# Tuning a minibinder against a DUF4352 domain-containing protein

The target was a DUF4352 domain-containing protein from *Mycolicibacter longobardus*.

Target sequence: MNTGEAEAGPASPTVGSEGGFPDLNPVVGHGQTTGAGATITPHSFEYPTNRSPDFPAEKGQWAVLDGELCAGSEPINKTGYGFSLVDAEHHEYKPFDSSRPPFSPSITGTGTLLPSECTRGLVAFDVPQGTNIVFVRWEYPGDGGPLRWAVS

Starting binder: SLLASYKKSIKNKIKALEKYPGLQPFAQYLMENLDKAKDLEDLIKLLEEVMNNPDFKKKRKKYSKDGEVSKIISSLEDALISIQVQKRRLEQ

The two are predicted to dock like this:
């Protein structure tokens, strides 16, 4: 279109293949496919959680994500460390990093998912009380950019 | 206000884009139009207008291996979904 301003005028509707900008707002519970062909599914998100932890959170309270990773045609790292939470103030919360996870079964182990293999488990986040978590993010090198899920 | 807070956050993010010649026009467009937004829906439309612009997508791809540019653009994408979530919550 002809505009008298900067060239940033609208040209087309939203295209949903680039990490969290679909025509439908993706919410927690839906799977999304990475650029590498893996499917990442945060099945549920609990903050606060009713689950009983093996030990209390150190800084705040536990948020818990039930995540699933499925490799496509290429192997991927078997790790839930690609997940993060983002709050309304744009702070990012990484998974609790410990050799002893507070919840089982945990997806924050080590190893490789071979093509077509899936793994499912819990990811814990030590989140300050009163934090307004607005979405879950997945980001890992080689995935072609982050995936995002709204927290209702 | 929640609107004012998002405007301030977005302004801080887009100032860093002004130093990248291919992205400067989009940063200027956002800067000029943020103050005109009257509600969260206006912010969503403004961000979507830029993010879905074909020339912006082309420049974004050109800068895809620049870690600083990628981080800034990702933080704008984070802001967009954050505003969408907050708007939806207010409507419930």

Every structure and outcome here was computed, and none was measured.

## Helix 5 and the target's loops

The first step, S74N in binder helix 5, was predicted to be harmful. The serine had hydrogen-bonded to target R148 through both its backbone and its side chain. Asparagine kept the backbone bond and, in a shifted pose, hydrogen-bonded to target E139 and rested against P146. These additions apparently did not repay the lost bond or the shift, so the starting design remained the current lead.

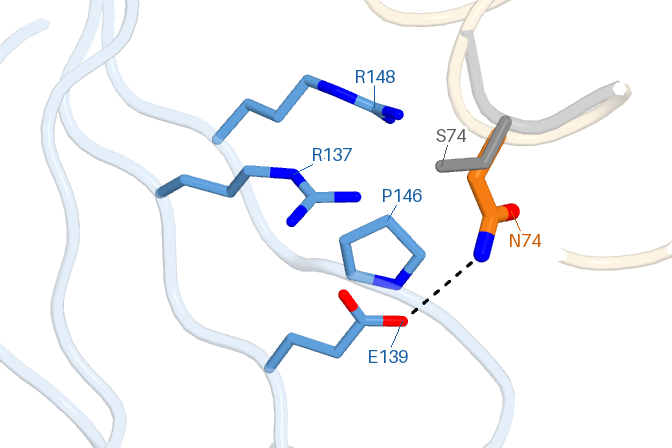
S74N is shown with target R137, E139, P146 and R148, with the old side chain in gray, the new one in orange and target residues in blue. Dashes in these pictures mark polar contacts in a single prediction; some don't hold up in repeat predictions, and the text doesn't count them.

Pairing L80I with Q84N, both in helix 5, was predicted to be harmless but brought no gain. Isoleucine lay against target F21 as leucine had, while binder residue 84 went from grazing target N25 to grazing P22. Both swaps preserved the side chain's general chemistry, which may explain the even result despite a shifted pose and added contacts elsewhere. Neither was kept.

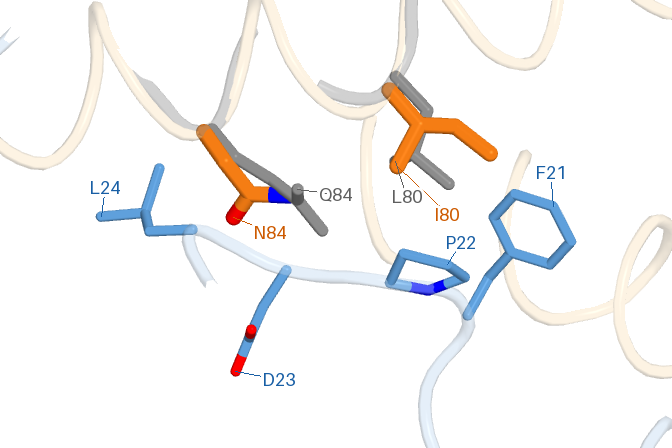
L80I and Q84N appear beside target F21, P22, D23 and L24, with the old binder overlaid on the new pose.

## The supporting helices and the interface rim

The next step combined F26Y in helix 2 with E49Y in helix 3 and was predicted to be harmful. Binder residue 26 had no lasting target contact in either form, whereas residue 49 gained one with target P10. The contacts did not explain the setback, which could have come from either mutation, and both were dropped.

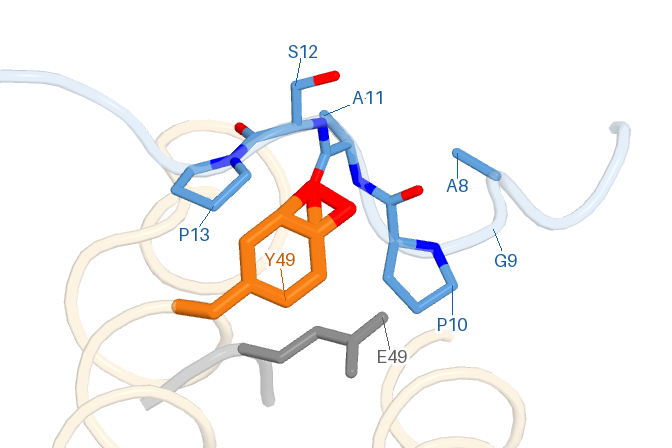
E49Y is shown near target A8, G9, P10, A11, S12 and P13.

V50F, in helix 3, came out as harmless in the prediction. The pose moved, but neither valine nor the larger phenylalanine engaged the target consistently. With nothing gained, the current lead stayed as it was.

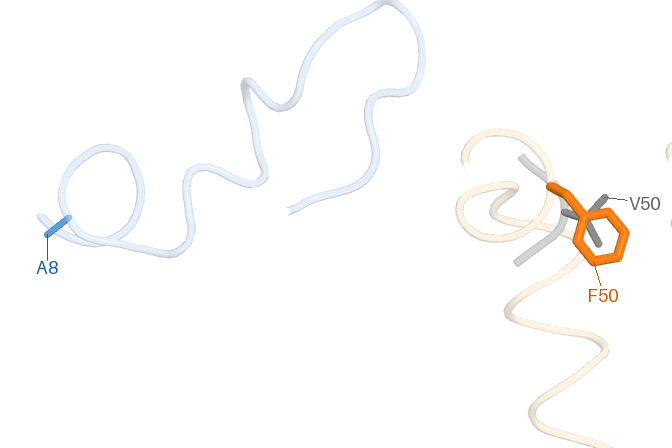
V50F is shown with target A8.

Y29G in helix 2 and Q86H in helix 5 were together predicted to be harmful, and were discarded. Binder Q86 had leaned on target V134, but histidine found no stable partner as the pose shifted. Binder residue 29 made no regular target contact, yet glycine tends to destabilize helices, so either mutation could have been responsible.

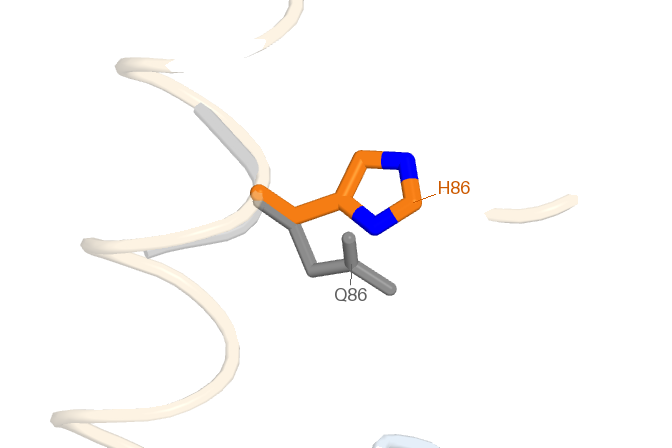
Q86H is shown with the old binder overlaid on the new pose and no target residue near enough to draw.

The prediction for S64R in helix 4 with Q84K in helix 5 was helpful, and this variant became the current lead. Neither serine nor arginine at binder position 64 held a target contact at this stage. The lysine brushed target L24 and N25, where glutamine had brushed only N25, and binder S74 gained a hydrogen bond to target R137 in a shifted pose. The benefit may have come from this reseating, though neither mutation could be credited alone.

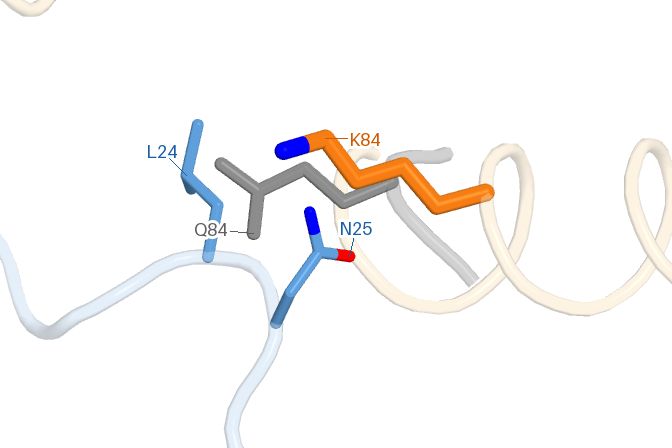
Q84K is shown beside target L24 and N25.

## Around target R148 and E89

S5K in helix 1, made with S74W, was predicted to be helpful, and both were carried forward. Binder residue 5, previously without a partner, formed a salt bridge with target E89. Tryptophan gave up the serine's side-chain bonds to target R137 and R148, kept the backbone bond to R148, and lay across target G145 and P146. A glycine-proline stretch offers a good resting place for a flat ring, so the packing, the new charge pair or both may have contributed.

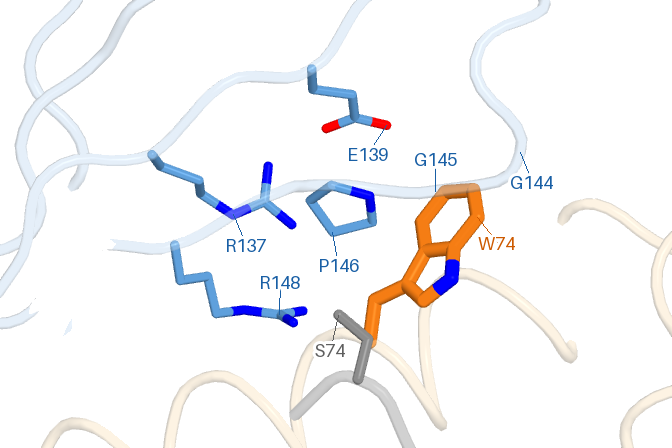
S74W is shown among target R137, E139, G144, G145, P146 and R148.

E77Y, in helix 5, was predicted to be very harmful and was rejected. The glutamate had lain along target R148 and formed a salt bridge with it. Tyrosine instead met target F21, P22 and L24, and the pose changed: binder Y6 left target H90, and binder R89 lost its bond to the backbone of target V151. The charge pair probably helped position the helix in a way that the new packing could not replace.

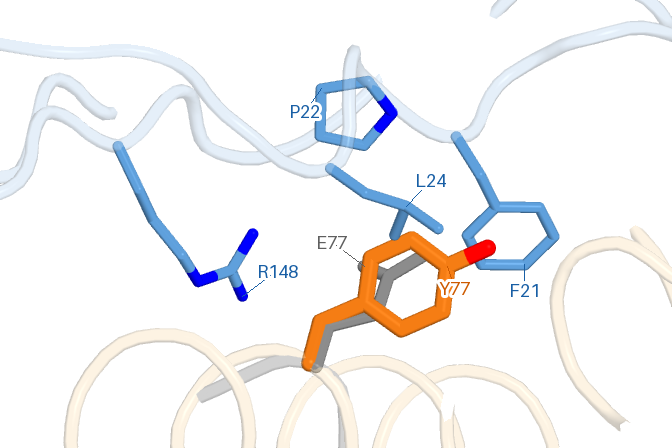
E77Y appears with target F21, P22, L24 and R148, with the old binder overlaid on the new pose.

A strongly harmful prediction followed for K5M with W74N, leaving the current lead unchanged. Methionine lost the salt bridge and only skimmed target A88 and E89. Asparagine retained the contact with target P146 and the backbone bond to R148 but no longer covered G145, and binder E77 stopped packing against target R148. Because the same two positions again changed together, their contributions could not be separated.

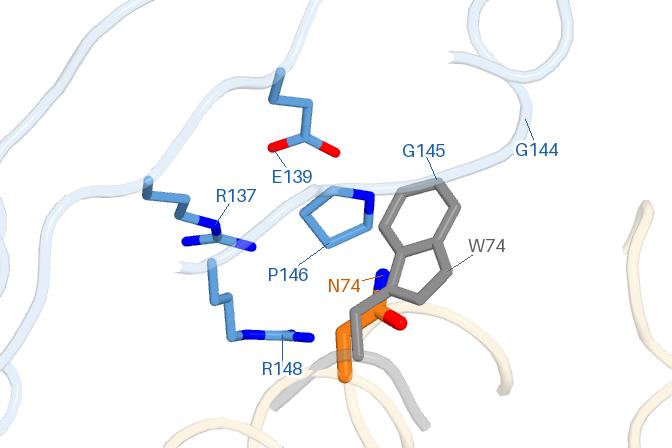
W74N is shown among target R137, E139, G144, G145, P146 and R148.

## The strand surface around target V134 and F135

S82F and R89I, both in helix 5, were jointly predicted to be very harmful. Binder S82 had sat at the edge of contact with target A88, V134 and F135, while binder R89 had hydrogen-bonded to target N132 and the backbone of I133 and V151. The variant could not be placed reliably on the target and was set aside. Isoleucine cannot make those side-chain bonds, and phenylalanine may have been too bulky, but neither cause was isolated.

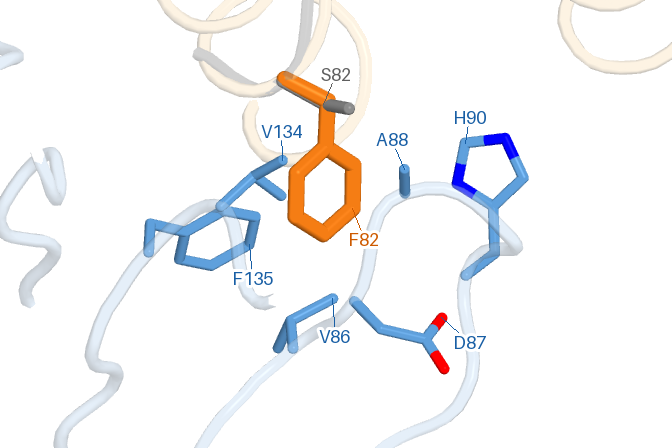
S82F is overlaid on the earlier design's pose, near target V86, D87, A88, H90, V134 and F135.

S82I alone was predicted to be helpful and entered the current lead. Where serine had scarcely reached the surface, isoleucine nestled among target V86, A88, H90, V134 and F135, probably filling a largely nonpolar hollow. As the pose adjusted, binder Y6 traded its packing against target H90 for a hydrogen bond to the backbone of target A88. Binder K13 and D78 also gained hydrogen bonds to target H90.

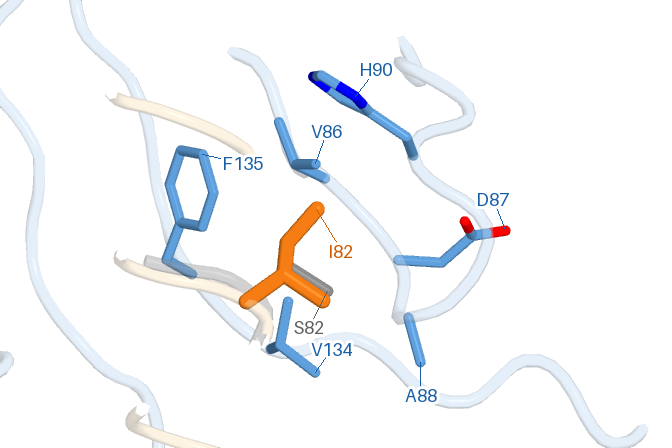
S82I is shown with target V86, D87, A88, H90, V134 and F135.

At the same position, I82D was predicted to be severely harmful and was not kept. No trustworthy pose emerged, so new contacts could not be read. A likely reason was the cost of stripping water from a charged carboxylate in the nonpolar site that isoleucine had occupied.

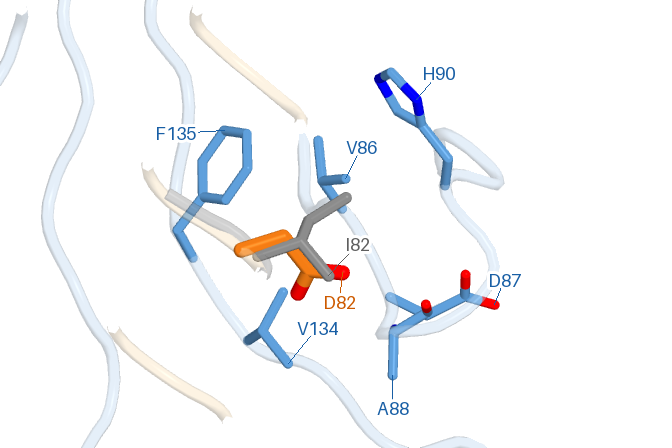
I82D is overlaid on the earlier design's pose, beside target V86, D87, A88, H90, V134 and F135.

R89T was harmful in the prediction, so arginine stayed. It had rested on target V134 while hydrogen-bonding to N132 and the backbone of I133 and V151. Threonine maintained none of this, and binder I82 also lost its contact with target V134. The site seemed to need a long side chain able to donate hydrogen bonds, a reach that threonine lacked despite being polar.

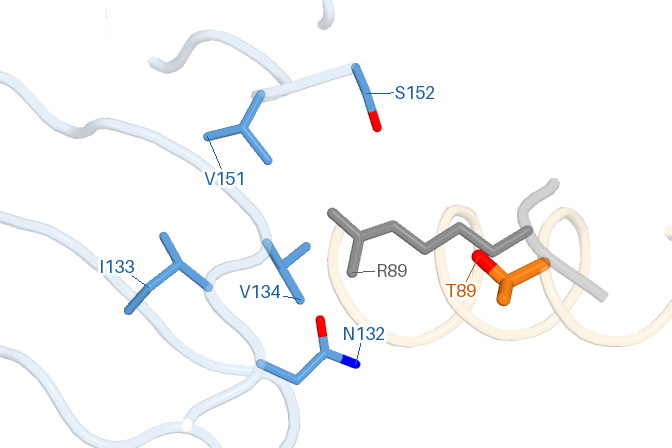
R89T is shown with target N132, I133, V134, V151 and S152.

The step to I82L was predicted to be harmful, and the current lead kept its isoleucine. Leucine still touched target A88, H90, V134 and F135 but missed V86, and binder K13 and D78 lost their hydrogen bonds to target H90. The two side chains have the same size but branch at different carbons, suggesting that shape mattered here as well as hydrophobicity.

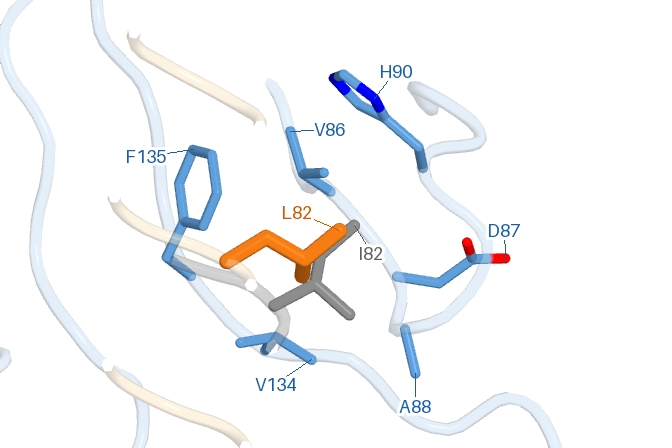
I82L is shown among target V86, D87, A88, H90, V134 and F135.

Next door in helix 5, I81M was predicted to be helpful and was adopted. Methionine preserved the isoleucine's contacts with target F135 and R148 and extended to P22, W149 and A150. Its longer, flexible chain probably fitted the space between the target's strand and loop more fully. The gain came even though binder D78 lost its hydrogen bond to target H90, suggesting that this bond was dispensable.

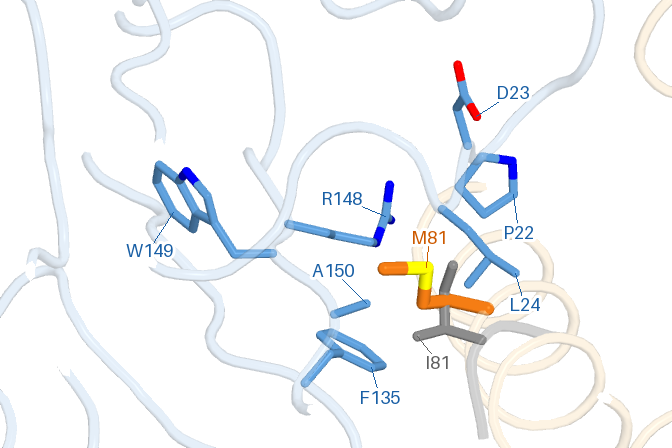
I81M is shown with target P22, D23, L24, F135, R148, W149 and A150.

## The starts of helices 1 and 5

L2Y in helix 1 with G67F in helix 5 was predicted to be harmless, with no clear benefit. Neither original residue had a persistent target contact; tyrosine just reached target E89, and phenylalanine found no partner. Elsewhere, binder E48 met target F21 and binder V85 met target L24. The mutated sites were perhaps too peripheral to matter, and the pair was not retained.

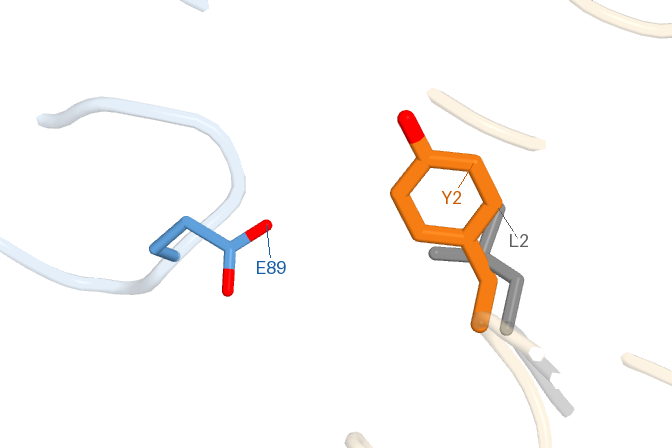
L2Y is shown near target E89.

## The whole interface

The best design carried S5K, S64R, S74W, I81M, S82I and Q84K. It was predicted to be far better than the starting binder, and its interface was modelled with confidence.

Final binder: SLLAKYKKSIKNKIKALEKYPGLQPFAQYLMENLDKAKDLEDLIKLLEEVMNNPDFKKKRKKYRKDGEVSKIIWSLEDALMIIKVQKRRLEQ

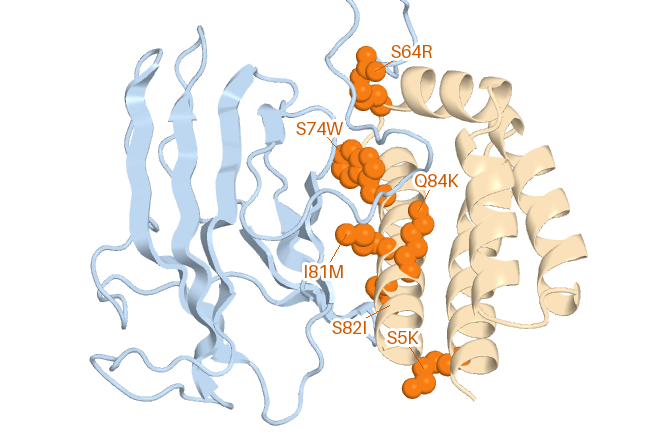
The final complex is shown with the target in pale blue, the binder in pale orange and the side chains that differ from the start as orange spheres.

The predictions favored an interface carried by binder helix 5, with a nonpolar center. Isoleucine suited position 82, in the hollow beside target V86, V134 and F135, and methionine suited position 81, reaching toward target W149 and A150. Polar anchors flanked this center. On one side, binder E77 paired with target R148, as did the never-mutated binder D78, which also paired with target R137. On the other, binder R89 bonded to target N132 and nearby backbone.

The predictions also favored tryptophan at binder position 74 over target G145 and P146, lysine at position 5 opposite target E89, and long basic residues at binder positions 64 and 84, although these were supported only as pairs. The changes to avoid were aspartate or leucine at binder position 82, tyrosine in place of the acid at 77, a short side chain at 89 and asparagine at 74. Added contacts alone did not ensure a better prediction, especially when they came at the expense of a polar anchor.